Biochemist: The surface this nanobody covers belongs to a DUF5063 domain-containing protein, where strands bearing aromatic and acidic side chains are bordered by loops and helices.

The target sequence is: MEFNLDDALNELVTNNKLDEAINLAEDKLSELPKTDFHKILGKDLKHLAVGLSEYLELFYKSAREQIDVKALYAEMNGFTINYDLWFVDLFAFAELGGLDDFDWLADYDVPSEKSMVINGLEELQEAYRDYLENDKGSDEALTEAFEVCELIIILRLHELFKEARKLAITQKANWGKVPLFVTAHDSGLLYEVRA

The starting nanobody is: QVQLQESGGGLVQAGGSLRLSCAASAANFRNYDMGWYRQAPGKERAAAAAAYRGGHTFAADSVKGRFTISRDNAKNTVYLQMNSLKPEDTAVYYCAATYYGPGAETYWGQGTQVTVSS

Co-folded model of the target and the binder:
């Protein structure tokens, strides 16, 4: 039976074991031959936590002028392909959908008008650019590192949202208790944010 | 359901220009990320440009400064203005539309051929 990193990470994230998920993914990358994708090791996005909490607060206030906000969703763009600008968008829902099927996340009531830029990983943006622009997809070890690094970046995004929610709870911001879900475009690695 | 129809491809000499159009049949067009991909002979399909629903755009380094993507949400149409064309721009160009959400599907057009002669 082959080990499936994606399934293992999904199980950990679903059970709110984010630190273990990050460690597992970083250990997996560390086993691979060294690449520019290894520059993700030991980096995080926590420097964005205050700005993200403010972005969520402003969006929540705007959205609740239109609906009774029962859920929030955040989606990072397809960042491995769109390497020159990494960002998240927000979506608000008048109803909290079922937790057994997340298709309702694509049927939002209010979207954000502005995105929030994700900065601090410019060396990884360059690694993705180089991989794509120089057609390196035939290098199997490099491709595996590309894919594991993508998962690590998504997990660091999850961690960022967890930190932003901690700030919101401490500051008693109204969005801080609203159910919040996070992933990247076309990724099944969905996190329901816990503080 | 989204159906996409590309137009505007053809044969052009190096240094010339073309404008590609993609008409979409989508009720919520303004909520889709729109993109142009290209597949050159012997190569994999690669993103050339994208126009996100929020107004951000992307252009691959190989086309940056030469290709400009734009969209008209009122007409459900995305455009690719291609200037200073080079023989290496020869490819089939595909329009793509992607909706948000976990597991969102990408819808593809049939493609339009662009051929740049020396």
């Amino acid at each position: 039976m082959e080990f499936n990193l994606d399934d293992a990470l999904n199980e950990l994230v679903t059970n709110n074991k984010l630190d273990e998920a990050i460690n597992l993914a970083e250990d997996k990358l560390s086993e691979l031959p060294k690449t520019d994708f290894h520059k993700i090791l030991g980096k995080d996005l926590k420097h964005l936590a205050v700005g993200l909490s403010e972005y969520l607060e402003l969006f929540y206030k705007s959205a609740r002028e239109q609906i009774d906000v029962k859920a929030l969703y955040a989606e990072m763009n397809g960042f491995t392909i769109n390497y020159d600008l990494w960002f998240v968008d927000l979506f608000a829902f008048a109803e909290l959908g079922g937790l057994d099927d997340f298709d309702w996340l694509a049927d939002y009531d209010v979207p954000s008008e502005k995105s929030m830029v994700i900065n601090g990983l410019e060396e990884l943006q360059e690694a993705y650019r180089d991989y794509l622009e120089n057609d390196k997809g035939s290098d199997e070890a490099l491709t595996e590192a590309f894919e594991v690094c993508e998962l690590i970046i998504i997990l660091r995004l999850h961690e960022l949202f967890k930190e932003a929610r901690k700030l919101a709870i401490t500051q008693k911001a109204n969005w801080g208790k609203v159910p919040l879900f996070v992933t990247a475009h076309d990724s099944g690695l969905l996190y329901e944010v816990r503080a | 359901q989204v159906q996409l129809q590309e137009s505007g491809g053809g044969l052009v000499q190096a240094g010339g220009s073309l404008r590609l159009s993609c008409a979409a049949s989508a009720a919520n067009f303004r909520n889709y990320d729109m993109g142009w991909y290209r597949q050159a002979p012997g190569k994999e399909r690669a993103a050339a440009a994208a126009a996100y629903r929020g107004g951000h755009t992307f252009a691959a380094d190989s086309v940056k400064g030469r290709f400009t993507i734009s969209r008209d949400n009122a007409k459900n149409t995305v455009y690719l203005q291609m200037n200073s064309l080079k023989p290496e721009d020869t490819a089939v160009y595909y329009c793509a539309a992607t909706y948000y959400g976990p597991g969102a599907e990408t819808y593809w057009g049939q493609g339009t051929q662009v051929t740049v002669s020396s």

Numbering runs sequentially along each chain, without an antibody scheme. How should I read the comparisons?

Structural biologist: Every structure, and every gain, loss or lack of change, is a computational estimate rather than a measurement. Each candidate makes substitutions in the nanobody that is the best design so far and is compared with it.

Biochemist: Take Y52W with F58W, in CDR2. What do the original residues touch?

Structural biologist: Y52 hydrogen-bonds to target N82 and lies against target F87, while F58 rests on target loop residues N82, Y83 and D84. The candidate underperforms in silico and has no reliable placement on the target. Tryptophan may be too bulky, though the two effects cannot be separated.

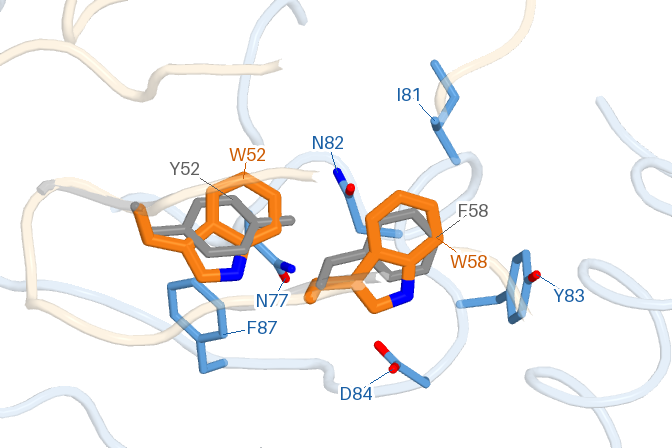
Y52W and F58W overlaid on the earlier pose near target N82, Y83 and F87, with old side chains gray, new ones orange and target residues blue. These views use one predicted model apiece and draw its polar contacts as dashes; the text goes by what most predictions agree on, which may be fewer bonds.

Biochemist: What about F58S with Y99G?

Structural biologist: F58 covers that target loop, and Y99, in CDR3, touches target A106. This pair is expected to be a weaker binder. Its position is uncertain, and losing either ring could be responsible.

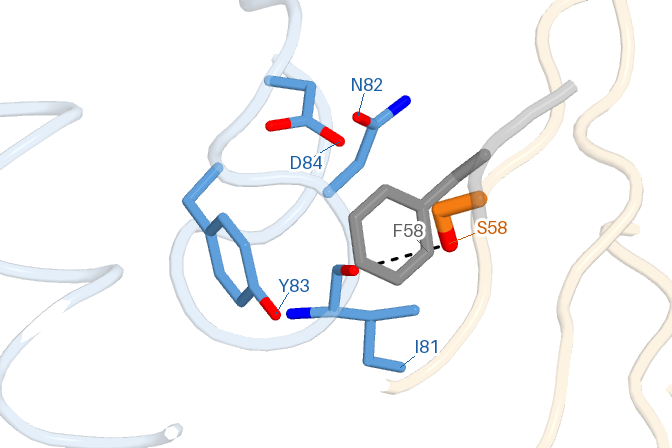
F58S beside target N82, Y83 and D84.

Biochemist: And G101N, in CDR3?

Structural biologist: The backbone of G101 hydrogen-bonds to target E75. By the model, the candidate is less likely to bind. No dependable contacts emerge, but a side chain may crowd this close approach.

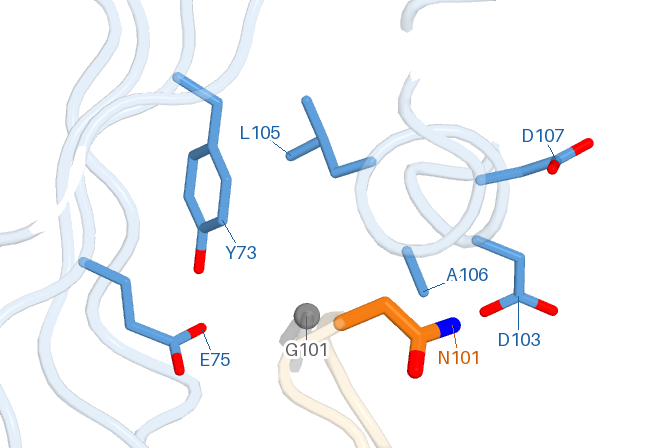
G101N overlaid on the earlier pose near target Y73, E75 and L105.

Biochemist: How does P102A fare?

Structural biologist: P102, in CDR3, sits against target Y73 and L105. Alanine underperforms in silico, leaving the binding geometry unresolved. Proline probably both stiffens the loop and supplies nonpolar surface for that patch.

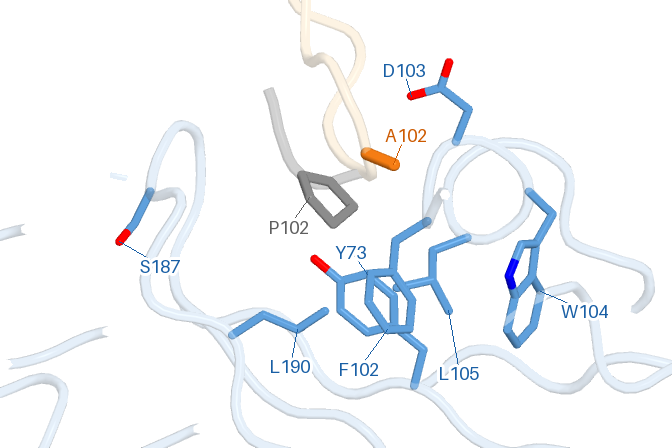
P102A overlaid on the earlier pose near target Y73, F102 and L105.

Biochemist: What does F58N do?

Structural biologist: It replaces the ring lying on target N82, Y83 and D84, and a weaker binder is expected. The model cannot place it with confidence. A small polar amide presumably covers that loop less well than a broad ring.

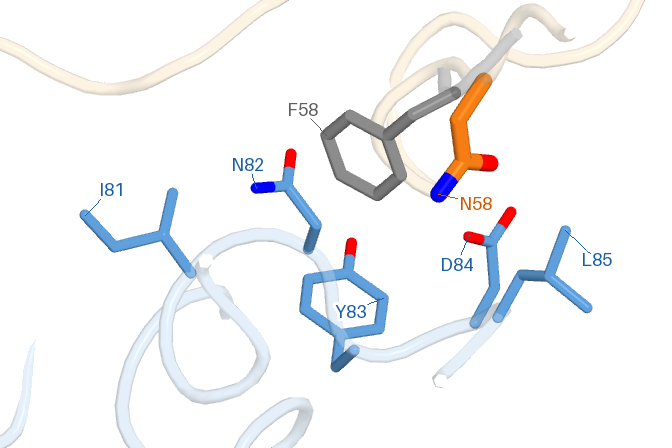
F58N overlaid on the earlier pose near target N82, Y83 and D84.

Biochemist: And F58N together with G101A?

Structural biologist: These alter both the ring over target Y83 and the glycine bonded to target E75. Binding is less likely, by the model, and no clear arrangement appears. F58N already underperforms alone, so this says little about alanine.

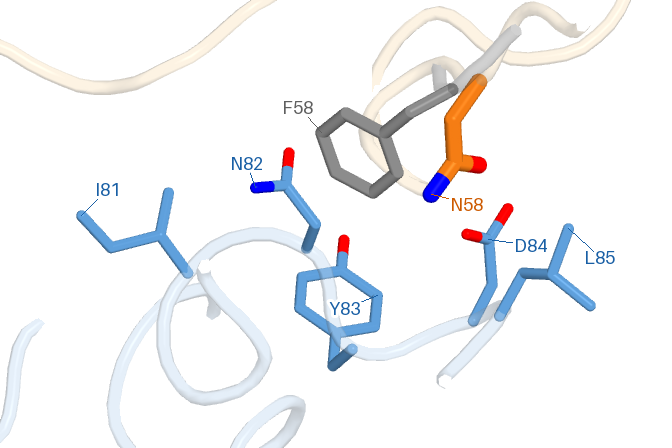
F58N from this pair, overlaid on the earlier pose near target N82, Y83 and D84.

Biochemist: What happens with H56F, in CDR2?

Structural biologist: H56 leans on target L85 and F87. The candidate underperforms in silico and lacks a trustworthy pose. Those hydrophobic neighbours would seem to suit phenylalanine, so the contacts do not explain the result.

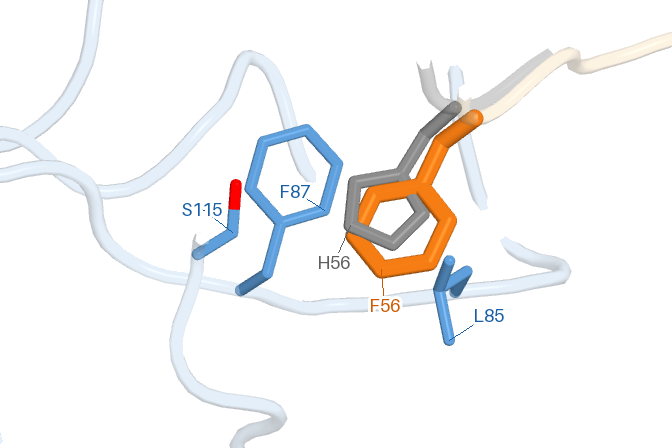
H56F beside target L85, F87 and S115.

Biochemist: How about F58K with P102Q?

Structural biologist: F58 meets the target loop around D84, and P102 meets target Y73 and L105. The expectation is a weaker binder, with no settled placement. Lysine could in principle pair with the aspartate, but both substitutions trade nonpolar rings for flexible polar chains, which may cost packing.

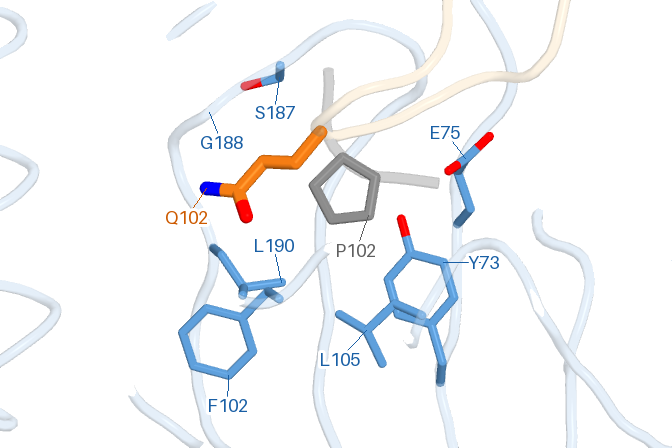
P102Q overlaid on the earlier pose near target Y73, F102 and L105.

Biochemist: What comes of G54N, in CDR2?

Structural biologist: G54 only grazes target E113. This candidate outperforms the starting nanobody in silico and becomes the best design so far. N54 lies against target F87 and hydrogen-bonds to target S115, so the gain plausibly comes from filling unused space with a suitable polar group.

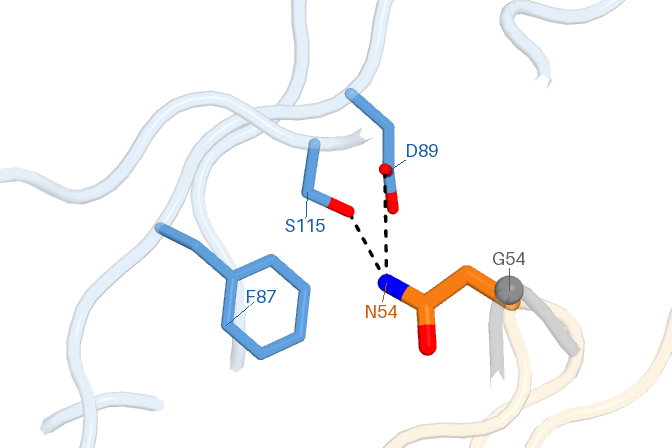
G54N beside target F87, D89 and S115.

Biochemist: On that background, what about H56F with Y100H?

Structural biologist: H56 touches target L85 and F87. Y100, in CDR3, contacts target Y73, F91, A106 and Y108, hydrogen-bonding to the backbone of the last two. The pair is expected to be a far stronger binder, and both substitutions are carried forward.

F56 keeps the histidine's partners and adds target V117, while H100 rests against target E75 and F91. Elsewhere, binder P102 gains target F102, binder N31 loses target Y108, and binder T98 loses target H185. Binder D61 also comes near the like-charged target D84. The smaller H100 may let the interface resettle around F56. Still, H56F underperforms on the starting background and Y100H never appears alone, so neither takes sole credit.

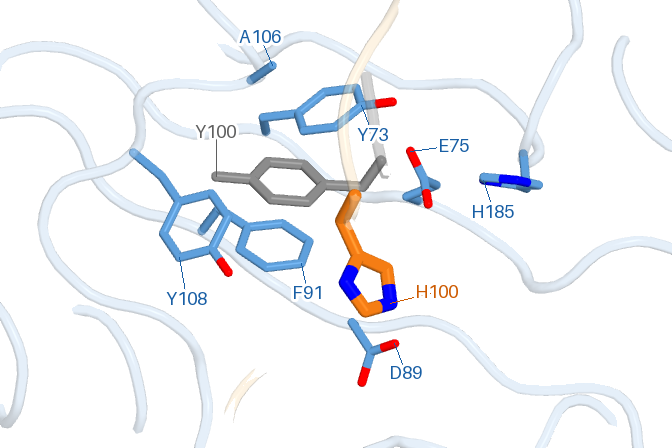
Y100H among target Y73, E75, F91, A106 and Y108.

Biochemist: What does Y52W do by itself?

Structural biologist: Y52 still bonds to target N82 and touches target F87. With tryptophan, the model finds binding far less likely and offers no firm pose. The larger ring lacks the hydroxyl and probably fits this site poorly.

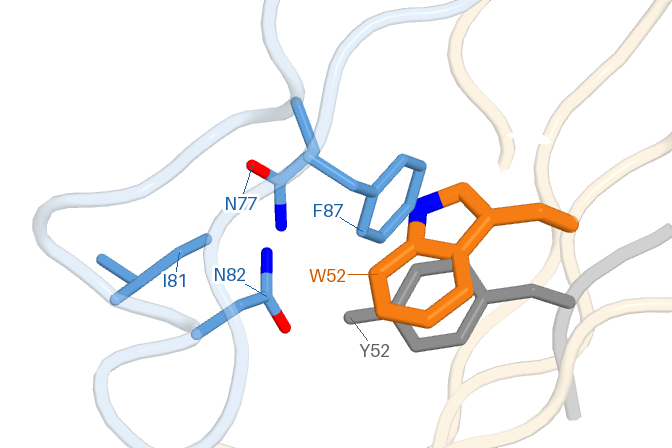
Y52W beside target N77, N82 and F87.

Biochemist: And G101Q?

Structural biologist: G101 still makes its backbone hydrogen bond to target E75. Glutamine underperforms by a wide margin in silico, and its contacts cannot be assigned. As with asparagine, the loop may lack room or need a backbone shape that favors glycine.

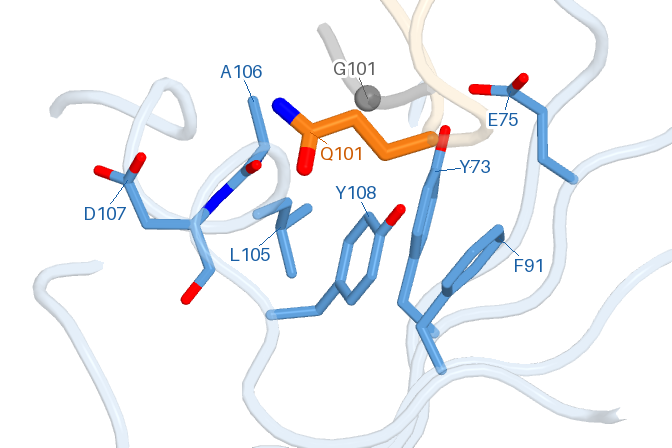
G101Q overlaid on the earlier pose near target Y73, E75 and A106.

Biochemist: How does Y52S compare?

Structural biologist: It removes the ring contacting target N82 and F87. A much weaker binder is expected, with no convincing placement. Serine has a hydroxyl but probably too little reach. Alongside tryptophan, this suggests that tyrosine's particular size and shape matter.

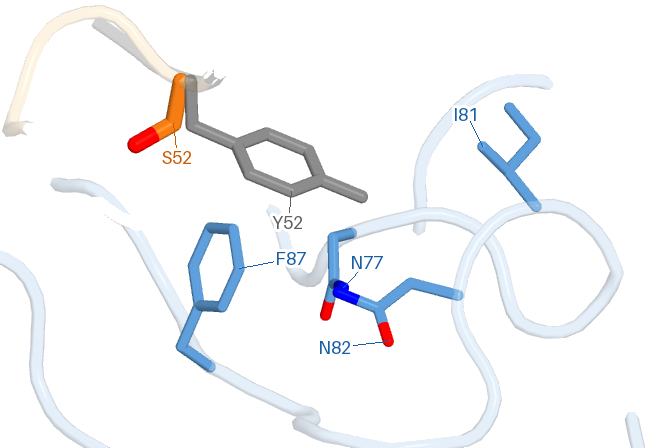
Y52S overlaid on the earlier pose near target N82 and F87.

Biochemist: What about N54G with H100F?

Structural biologist: N54 hydrogen-bonds to target S115, and H100 lies against target E75 and F91. This candidate is far less likely to bind, by the model, and its orientation is undetermined. It undoes an earlier gain, and phenylalanine may suit the acidic neighbour less than histidine does, but their shares are unknown.

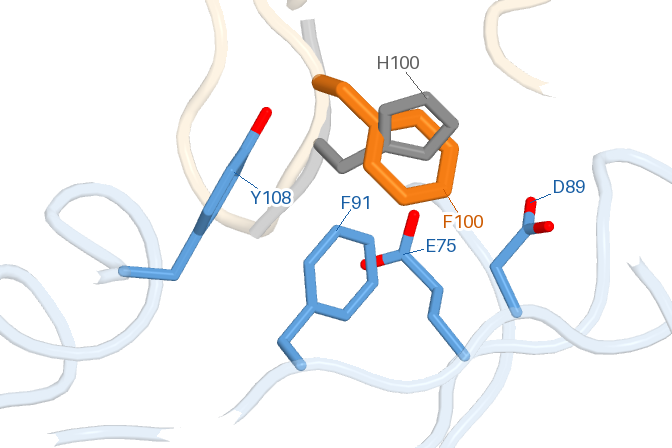
H100F beside target E75, D89 and F91.

Biochemist: And Y99G on its own?

Structural biologist: Y99 now rests on target Y108 and hydrogen-bonds to it. The candidate outperforms the best design so far in silico and replaces it. G99 merely brushes target H185, so contacts do not explain the gain, although added flexibility might help CDR3 settle. The earlier loss alongside F58S may reflect that serine or the different background.

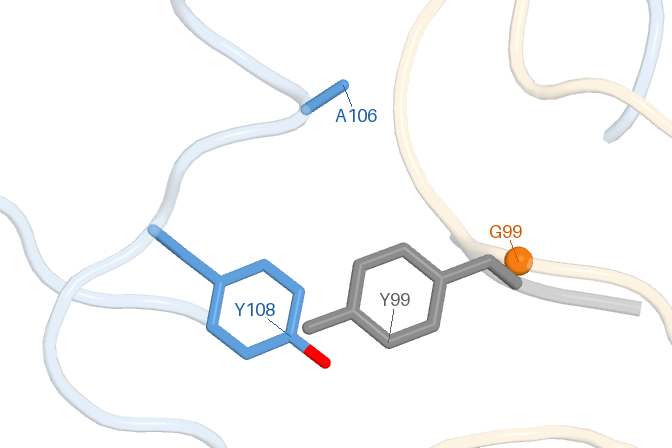
Y99G beside target A106 and Y108.

Biochemist: Which design comes out best overall?

Structural biologist: The one carrying G54N, H56F, Y99G and Y100H. It has a confidently predicted interface and is expected to be a far stronger binder than the start.

Its sequence is: QVQLQESGGGLVQAGGSLRLSCAASAANFRNYDMGWYRQAPGKERAAAAAAYRNGFTFAADSVKGRFTISRDNAKNTVYLQMNSLKPEDTAVYYCAATGHGPGAETYWGQGTQVTVSS

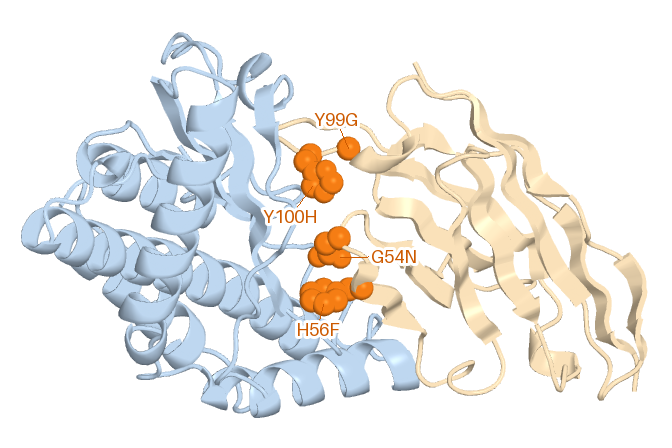
The final complex, with the target pale blue, the binder pale orange and side chains that differ from the start as orange spheres.

Biochemist: So what does this target want from a binder?

Structural biologist: In the binder's CDR2, the predictions favor tyrosine at 52 for target N82 and F87, asparagine at 54 for target S115, and phenylalanine at 58 over the target loop around Y83. Phenylalanine at 56 covers target L85, F87 and V117, but is favored here only in the company of binder N54 and H100.

In CDR3, they favor glycine at 99 on this background, histidine at 100 beside target E75 and F91, glycine at 101 for the backbone bond to target E75, and proline at 102 against target Y73 and L105. Binder R53, D61 and K64 form modelled salt bridges with target D89, R129 and D84, respectively, though no candidate tests them.

The predictions argue against tryptophan or serine at binder position 52, polar replacements at 58, amide side chains at 101 and losing the proline at 102. They also favor judging each substitution in context, since one that underperforms alone can belong to a combination that outperforms.